The target is DBL-1, a signalling protein of the TGF-β family from Caenorhabditis elegans. Its binding site combines a helical stretch rich in aspartate and tryptophan with neighbouring strands that carry hydrophobic and basic side chains.

Target sequence: RKNRKKGRKHHNTEAESNLCRRTDFYVDFDDLNWQDWIMAPKGYDAYQCQGSCPNPMPAQLNATNHAIIQSLLHSLRPDEVPPPCCVPTETSPLSILYMDVDKVIVIREYADMRVESCGCR

Starting antibody Fv: VH: EVQLVQSGAEVKKPGASVKVSCKASGYIFRSYKMHWVRQAPGQGLEWIGGILPFLDVAFYRRKFQGRVTMTADTSTSTVYMELSSLRSEDTAVYYCARESSPSKKDFGYWGQGTLVTVSS VL: DVQVTQSPSSLSASVGDRVTITCRSSQSLLDSKGINRLSWYLHKPGKAPQLLIYEGSNRASGVPDRFSGSGSGTDFTLTISSLQPEDFATYYCQQDYNKPRTFGQGTKVEIK

Here is the predicted structure of the unmutated complex.
């Protein structure tokens, strides 16, 4: 009596899984050899943008008018006009703890370290 | 081509300060750590500290803590080292050195050196 | 602090000789990624230091193959297989395993 569970994620269709989206990307500061300058954190979820900007442009991608027009022209002249790019549309800062020149522990906020949303631009 | 060009020789009296510059070119300045190393006459090489321009954060060897300041100016791609309360034993050639890559720790690139002489 | 000690402090050799310089660390320099945190530099009067060997045994770009590094952990060796006139200089090992970074006291190689 074997219990086999159907491993199903609530996945998009194949077309939806190829759409411009935010995906996981972890940054480990030790890989950059920055650990000597950073007390905390050891790393963070930076995320990244991956996927396509197809024509017709799906509403959930909330593309700019420029990107919509570029996508339309790409469908007409694919050898002349490239499709829009999947890029960060919102970012957020990361607070980093370090020791300054006076041996004082400091928390400083660094802008644009984390991707919050992706879009076609 | 990576180049590190340092400011010219300095003669100082005890108790004064000196600020040595290291102008970088040929690479993305903020992405690479920069270090300072000195050699006093008849002595070996001595690491002073380093700066990570991306975060604008410096780290110093303990014996220099309180007398040394390292800063980075991204707009001019220049790193500075200022050493205060100079003594005769601070007479040395001071070098800036860049790590070989963002993922390596060895010093693949060096400035030409700056002689700082401290004499009464 | 991690200390590195070179031997000998100086030596005299002729063009064509094989030269060996040792560097001993007060603790292992093998990091958690399996990399030896030891490099070798050449320093001539009036010139900037030049990287020869990184990560224990890797030759830096543009460095002649007569220079080799070997060893692991606490004991490292720089070998010059056939000394050339341009090789008389002072050689330094450096550890970057822990802060502060430290250099050996130097080995002066003089042509006899």
């Amino acid at each position: 009596r074997k219990n086999r569970k159907k491993g199903r994620k609530h996945h998009n269709t194949e077309a939806e899984s190829n759409l411009c989206r935010r995906t996981d990307f972890y940054v480990d500061f030790d890989d950059l050899n920055w650990q000597d300058w950073i007390m905390a954190p050891k790393g963070y979820d930076a995320y990244q943008c991956q996927g396509s900007c197809p024509n017709p442009m799906p509403a959930q991608l909330n593309a700019t008018n420029h990107a919509i027009i570029q996508s339309l022209l790409h469908s007409l002249r694919p050898d002349e006009v490239p499709p829009p790019c999947c890029v960060p549309t919102e970012t957020s800062p990361l607070s980093i703890l370090y020791m300054d020149v006076d041996k004082v522990i400091v928390i400083r906020e660094y802008a644009d370290m984390r991707v919050e949303s992706c879009g076609c631009r | 081509e990576v180049q590190l060009v340092q400011s010219g020789a300095e003669v100082k009296k005890p108790g004064a300060s000196v600020k040595v510059s290291c102008k970088a070119s040929g690479y993305i300045f903020r992405s690479y750590k920069m270090h300072w190393v000195r050699q006093a006459p008849g002595q070996g090489l001595e690491w002073i500290g380093g700066i990570l321009p991306f975060l604008d954060v410096a780290f110093y060897r303990r014996k220099f803590q309180g007398r040394v300041t390292m800063t980075a100016d991204t707009s001019t791609s220049t790193v500075y080292m200022e050493l205060s309360s100079l003594r005769s034993e601070d007479t040395a050639v001071y070098y800036c050195a860049r790590e070989s890559s963002p993922s390596k720790k060895d010093f693949g690139y060096w400035g030409q050196g700056t002689l700082v002489t401290v004499s009464s | 602090d991690v200390q590195v000690t070179q031997s000998p402090s100086s030596l005299s050799a002729s063009v064509g000789d094989r030269v060996t310089i040792t560097c001993r660390s007060s603790q292992s320099l093998l990091d958690s990624k399996g990399i030896n945190r030891l490099s070798w530099y050449l320093h001539k009067p009036g010139k900037a230091p030049q990287l020869l060997i990184y990560e224990g045994s890797n030759r830096a770009s543009g460095v002649p193959d007569r220079f080799s590094g070997s060893g692991s952990g606490t004991d490292f060796t720089l070998t010059i297989s056939s000394l050339q006139p341009e090789d008389f200089a002072t050689y330094y090992c450096q550890q970057d395993y822990n802060k502060p970074r430290t250099f050996g006291q130097g080995t002066k190689v003089e042509i006899k």

All structures and binding changes here are computed predictions, not measurements. Numbering is sequential along each chain; binder residues are marked VH or VL, and unmarked residues belong to the target.

At the start, VH CDR-H1 and CDR-H2 gather around Trp34 and Trp37, CDR-H2 extends onto the strands, and CDR-H3 meets Asn33. Each variant is built on the running best and compared with it.

## Variant 1: VH L52N/K104Q, VL P100L

VH Leu52 rests against Trp34 and Trp37, VH Lys104 grazes Asn33, and VL Pro100 has no stable contact. With these substitutions, the binder is predicted to bind as before. VH Asn52 keeps only Trp37, while VH Lys105 gains a salt bridge to Asp36, possibly offsetting the lost packing. The start remains the running best.

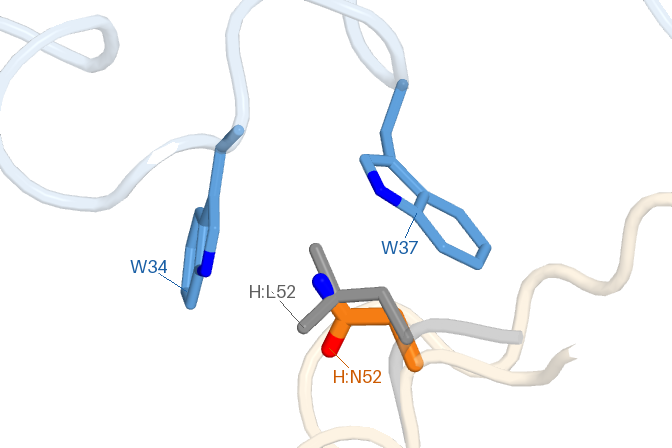
VH L52N beside Trp34 and Trp37, with the old side chain gray, the new one orange and target residues blue. Only one of the repeated predictions is pictured each time, with dashes for its possible hydrogen bonds; some don't hold up in repeat predictions, and the text doesn't count them.

## Variant 2: VH F59M, VL K33N

VH Phe59 lies against Trp37, and VL Lys33, in CDR-L1, forms salt bridges with Asp30 and Asp31. When introduced together, the substitutions improve predicted binding, making this the running best. VH Met59 reaches Asp36 as well as Trp37, while VL Asn33 gives up the salt bridges. Flexible methionine may fit the helix better, but neither substitution is tested alone.

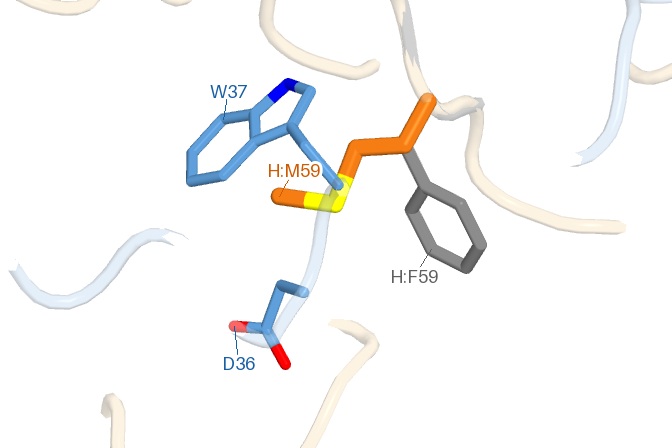
VH F59M beside Asp36 and Trp37.

## Variant 3: VH K33M/L55M/M59F

VH Lys33 hydrogen-bonds to the Leu32 backbone and touches both tryptophans. VH Leu55 sits among Trp34, Ile38, Ile96 and Tyr110, and VH Met59 meets Asp36 and Trp37. The predicted effect is a far looser hold. The substituted residues lose Leu32, Trp34 and Asp36 respectively, and VH His35, VH Gly50 and VH Leu52 all release Trp37. Disrupted packing around the tryptophans is a likely cause.

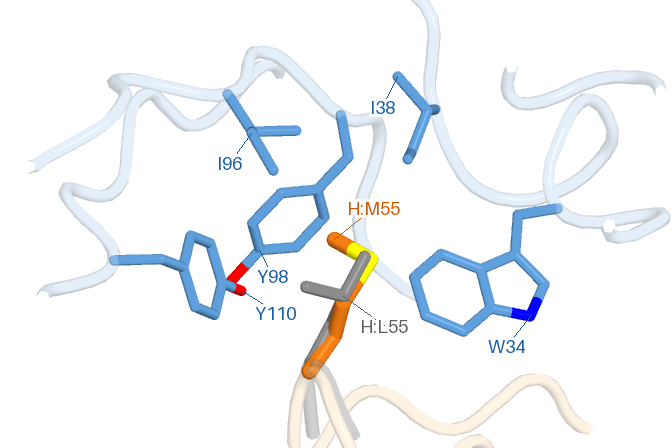
VH L55M among Trp34, Ile38, Ile96, Tyr98 and Tyr110.

## Variant 4: VH P102V/K105N

In CDR-H3, VH Pro102 brushes Leu32 and VH Lys105 leans on Asn33. So altered, the binder is expected to bind about as before, and the running best stands. VH Val102 stays peripheral and VH Asn105 still meets Asn33, suggesting that this contact needs no charge.

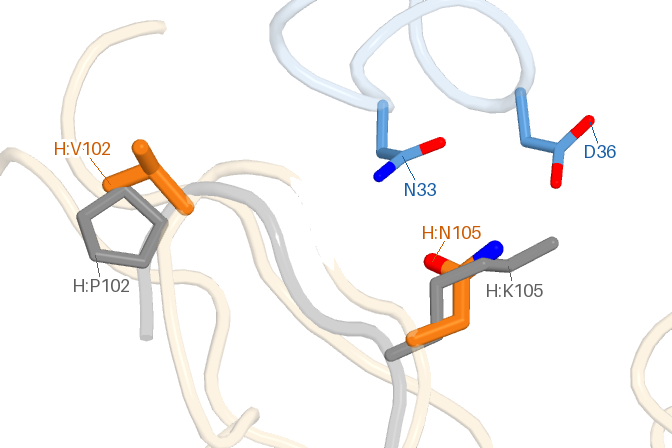
VH P102V/K105N beside Asn33 and Asp36.

## Variant 5: VH L55W/M59V

VH Leu55 occupies the hydrophobic patch between helix and strands, while VH Met59 touches Asp36 and Trp37. Introducing this pair impairs modelled binding. VH Trp55 adds Phe29 and Met113, whereas the shorter VH Val59 loses Asp36. The bulky ring may fit awkwardly, or valine may cover the helix poorly; a wider footprint need not be a better one.

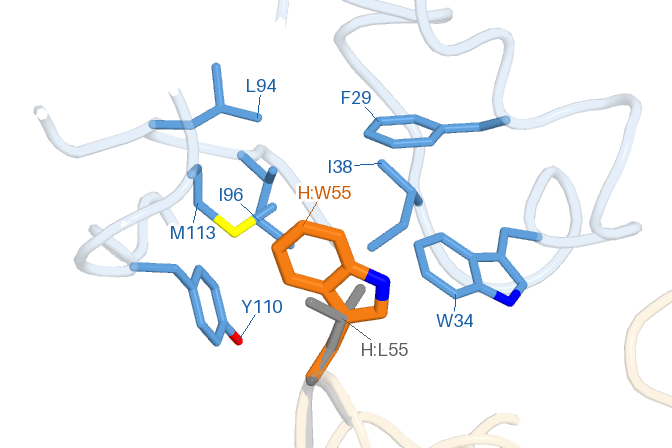
VH L55W among Phe29, Trp34, Ile38, Leu94, Ile96, Tyr110 and Met113.

## Variant 6: VH A58I/K105S

VH Ala58 skims Trp37 and Met99, and VH Lys105 contacts Asn33. The computed hold becomes slightly looser. VH Ile58 reaches Val101, but VH Ser105 leaves the target, and the backbones of VH Gly50 and VH Val57 lose their hydrogen bonds to Trp37. These losses may just outweigh new salt bridges elsewhere.

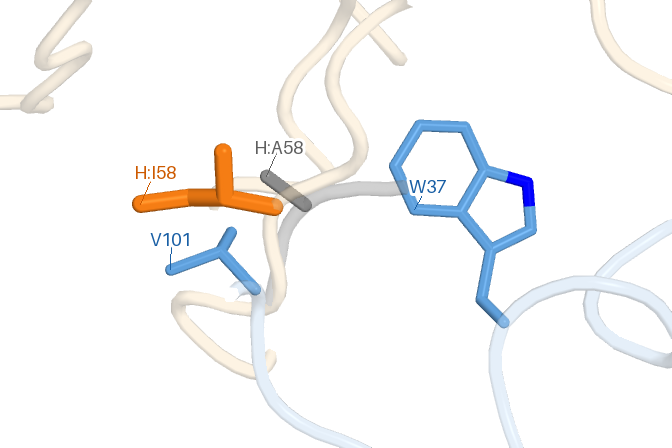
VH A58I beside Trp37 and Val101.

## Variant 7: VH D56Y/K104Y

VH Asp56 and VH Lys104 make only glancing contact with Arg108 and Asn33, respectively. Carrying both tyrosines, the binder is predicted to bind much as before, and neither is kept. VH Tyr56 lies against Arg108, while VH Tyr104 meets Arg1 and hydrogen-bonds to Arg4 and the Lys2 backbone. Chain ends are often mobile, so holding this one may cost as much as it returns.

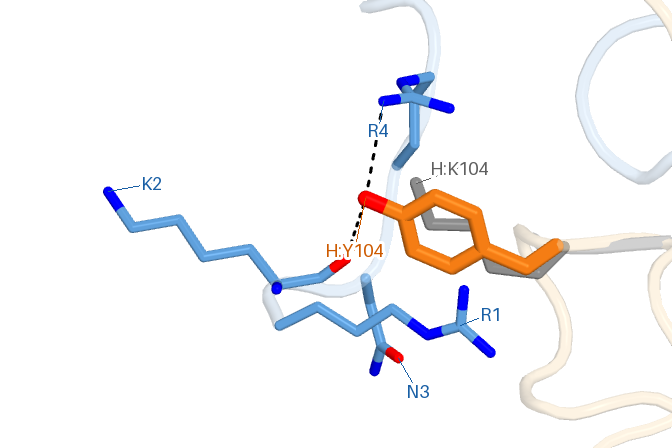
VH K104Y near Arg1, Lys2, Asn3 and Arg4, with the old binder laid onto the new pose.

## Variant 8: VH L55P/V57I/M59F

The backbone of VH Leu55 hydrogen-bonds to Arg108 and Tyr110. VH Val57 touches Trp37 and Tyr98, and VH Met59 lies on the helix. Together, these substitutions severely impair predicted binding. The complex cannot be modelled reliably, so contacts offer no explanation. Proline lacks an amide hydrogen and restricts the backbone, which could disturb how CDR-H2 meets the strand.

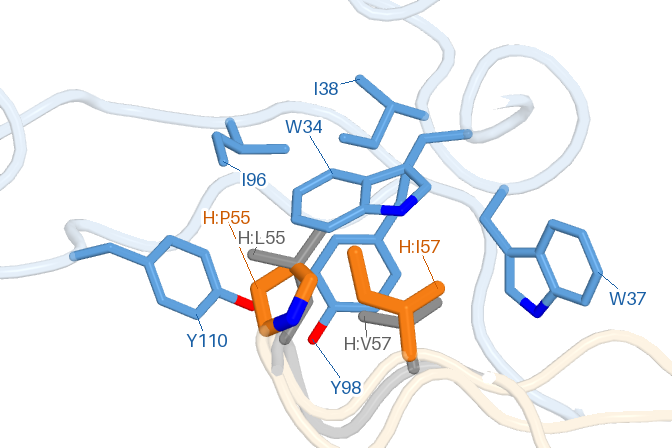
VH L55P/V57I with Trp34, Trp37, Ile38, Ile96, Tyr98 and Tyr110.

## Variant 9: VH Y32H/M59F

VH Tyr32, in CDR-H1, has no lasting contact, and VH Met59 touches Asp36 and Trp37. The expected effect is a looser hold. VH His32 stays off the target and VH Phe59 keeps both partners, although VH Leu55 loses Trp34 and VH Gln65 loses Lys103. The substituted residues' own contacts do not explain the decline.

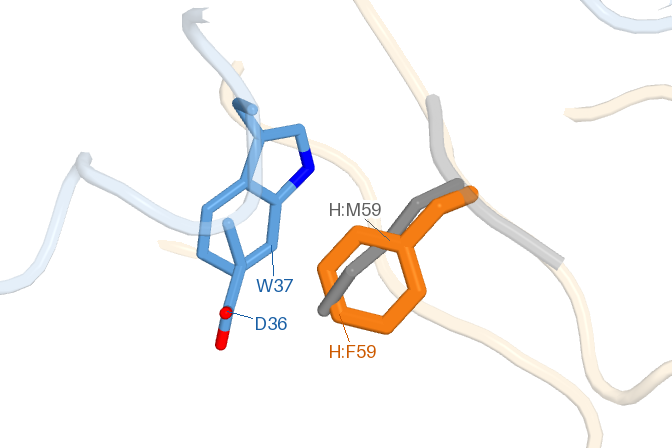
VH M59F beside Asp36 and Trp37.

## Variant 10: VH K33L/M59N

VH Lys33 bonds to the Leu32 backbone and flanks the tryptophans, while VH Met59 covers Asp36 and Trp37. Thus changed, the binder shows about the same predicted binding, leaving the running best in place. VH Leu33 contacts Asn33 and both tryptophans, and VH Asn59 keeps Trp37 while hydrogen-bonding to the Asp36 backbone. New polar contacts may compensate for those lost.

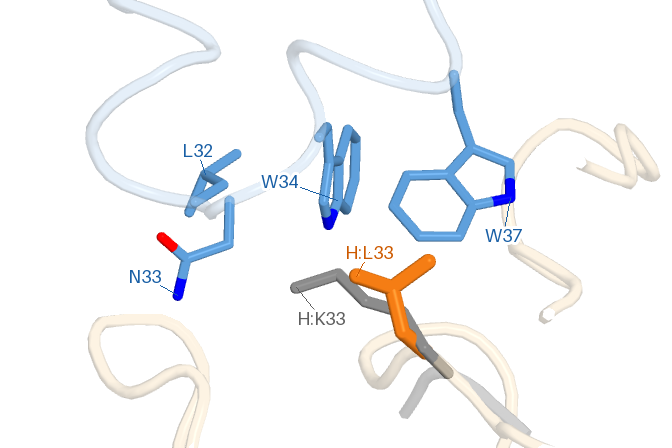
VH K33L beside Leu32, Asn33, Trp34 and Trp37.

## Variant 11: VH G50V/P102L

VH Gly50 hydrogen-bonds to Trp37 through its backbone, and VH Pro102 only grazes Leu32. When introduced, these substitutions impair computed binding. VH Val50 trades that bond for packing, VH His35 loses Trp37, and the VH Leu102 backbone bonds to Asn33. A side chain in place of glycine probably crowds the tryptophan, though its effect is not isolated.

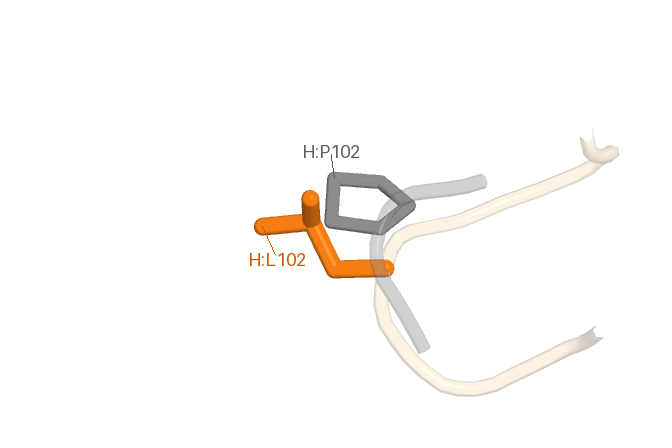
VH P102L, with no target residue close enough to be drawn.

## Variant 12: VH H35I/L52W

VH His35 supports Trp37, and VH Leu52 touches both tryptophans. The modelled hold becomes far looser. VH Ile35 makes no stable contact, and although VH Trp52 retains both partners, the hydrogen bonds from VH Lys33 to Leu32 and VH Gly50 to Trp37 disappear. Removing one ring and adding a larger one nearby likely distorts the pocket for Trp37.

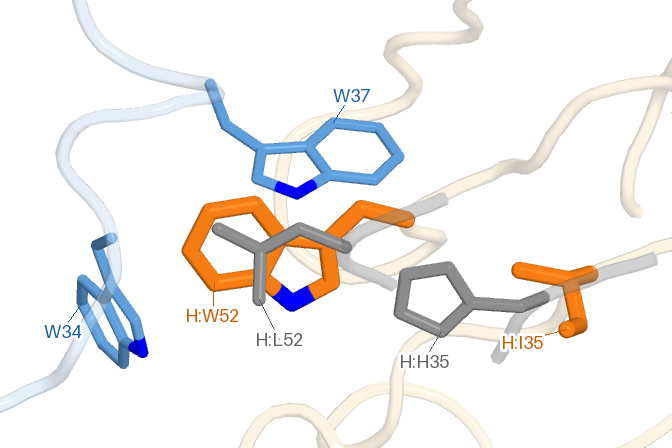
VH H35I/L52W beside Trp34 and Trp37.

## Variant 13: VH G50E/L52M/S103L

VH Gly50 and VH Leu52 border Trp37, while the VH Ser103 backbone bonds to Asn33. With all three replaced, the binder is predicted to bind far less readily. VH Met52 still touches both tryptophans, VH Leu103 shifts to Leu32, and VH Glu50 presses against Trp37, which again loses VH His35. Burying a carboxylate in this tight space is plausibly costly.

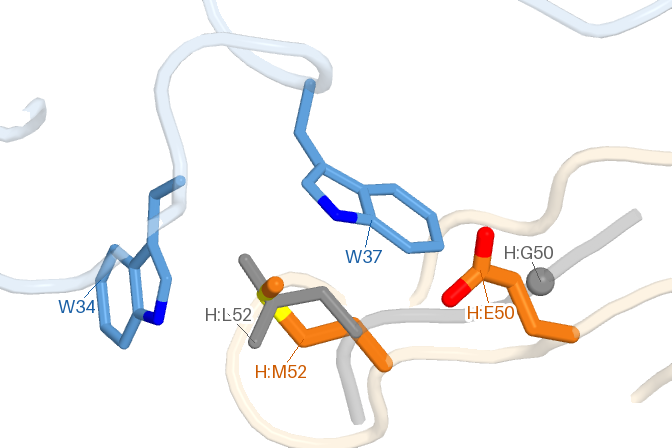
VH G50E/L52M beside Trp34 and Trp37.

## Variant 14: VL S32K/K99L

Neither VL Ser32 in CDR-L1 nor VL Lys99 in CDR-L3 touches the target consistently. Introducing the pair slightly improves predicted binding, and both substitutions join the running best. VL Lys32 forms a salt bridge with Asp30, and VL Leu99 settles against Asp36 and Trp37. Complementary charge and added nonpolar cover may both help, tempered by VH Lys33 losing its Leu32 bond and VH Met59 losing Asp36.

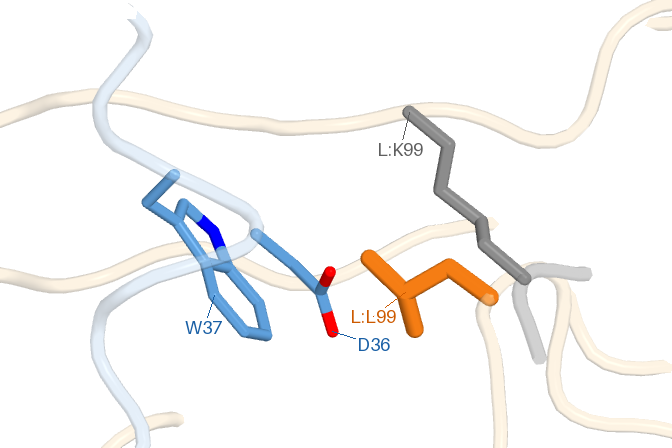
VL K99L beside Asp36 and Trp37.

## Variant 15: VH I28T/L52N/A58V

VH Ile28 has no stable contact, VH Leu52 touches both tryptophans, and VH Ala58 skims Trp37 and Met99. The predicted hold is slightly tighter, and this variant becomes the running best. VH Thr28 stays off the target, VH Asn52 keeps only Trp37, and VH Val58 brushes Trp37 and Val101. VH Lys33 regains its Leu32 bond and VH Lys105 pairs with Asp36. That salt bridge also accompanies VH L52N in variant 1 without a gain, so the source of the improvement is uncertain.

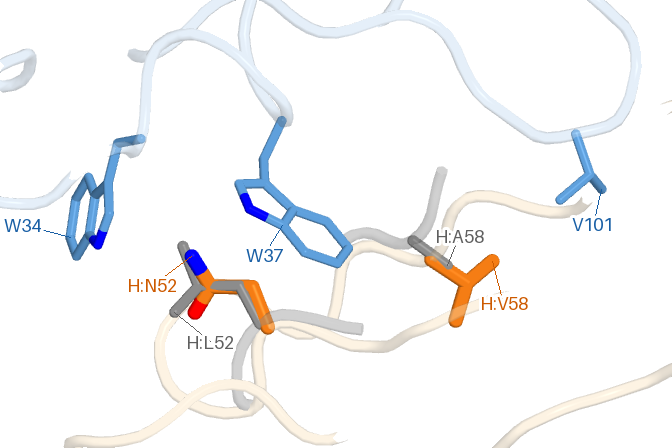
VH L52N/A58V beside Trp34, Trp37 and Val101.

## Variant 16: VH M59F, VL K32S

VH Met59 now rests on Trp37, and VL Lys32 pairs with Asp30. With both substituted, the binder is expected to bind about as before, so the running best is unchanged. VH Phe59 keeps Trp37, while VL Ser32 loses Asp30. Neither the methionine nor that salt bridge appears essential in this background.

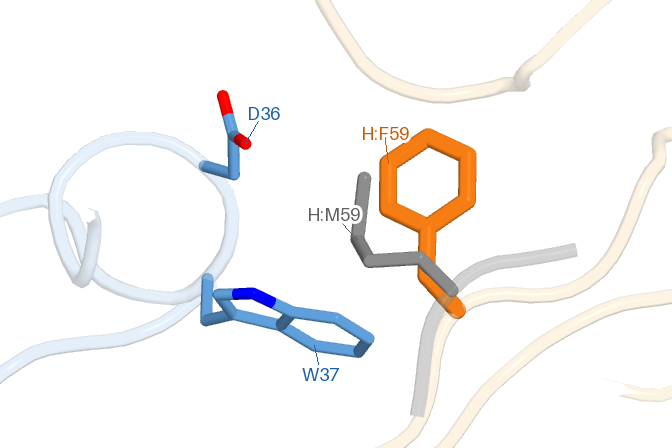
VH M59F beside Asp36 and Trp37.

## What the target asks of a binder

Variant 15 is the overall best, carrying VH I28T/L52N/A58V/F59M and VL S32K/K33N/K99L. It is predicted to bind far better than the start, and its interface is modelled with confidence.

Final sequence: VH: EVQLVQSGAEVKKPGASVKVSCKASGYTFRSYKMHWVRQAPGQGLEWIGGINPFLDVVMYRRKFQGRVTMTADTSTSTVYMELSSLRSEDTAVYYCARESSPSKKDFGYWGQGTLVTVSS VL: DVQVTQSPSSLSASVGDRVTITCRSSQSLLDKNGINRLSWYLHKPGKAPQLLIYEGSNRASGVPDRFSGSGSGTDFTLTISSLQPEDFATYYCQQDYNLPRTFGQGTKVEIK

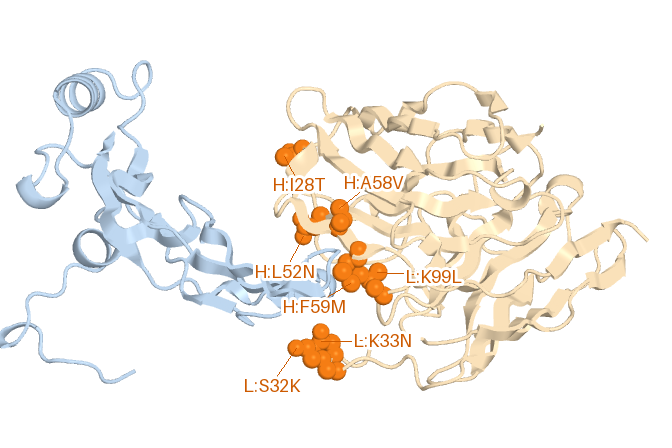
The final complex, with the target pale blue, the binder pale orange and side chains that differ from the start as orange spheres.

The predictions favor a close but uncrowded fit around Trp37, supplied by VH Lys33, VH His35, VH Asn52, VH Met59 and VL Leu99, with VH Gly50 leaving room. Leucine or asparagine serves at VH position 52. Methionine is a reasonable choice at VH position 59, though asparagine and phenylalanine are tolerated in some combinations.

Toward the strands, they favor retaining hydrophobic side chains: VH Phe54 against Trp34 and Met113, VH Val57 against Tyr98, and VH Leu55 against Trp34 and Tyr110, with its backbone bonds intact. Basic residues suit the acidic helix, where VH Lys105 and VL Arg101 pair with Asp36, although the salt bridge to Asp30 seems dispensable.

They disfavor variants that put valine or glutamate at VH position 50, combine tryptophan at VH position 52 with loss of VH His35, or replace VH Leu55 with methionine, tryptophan or proline. Each of these cautions rests on substitutions made in combination. Extra contacts with the target's N-terminus bring no clear predicted benefit.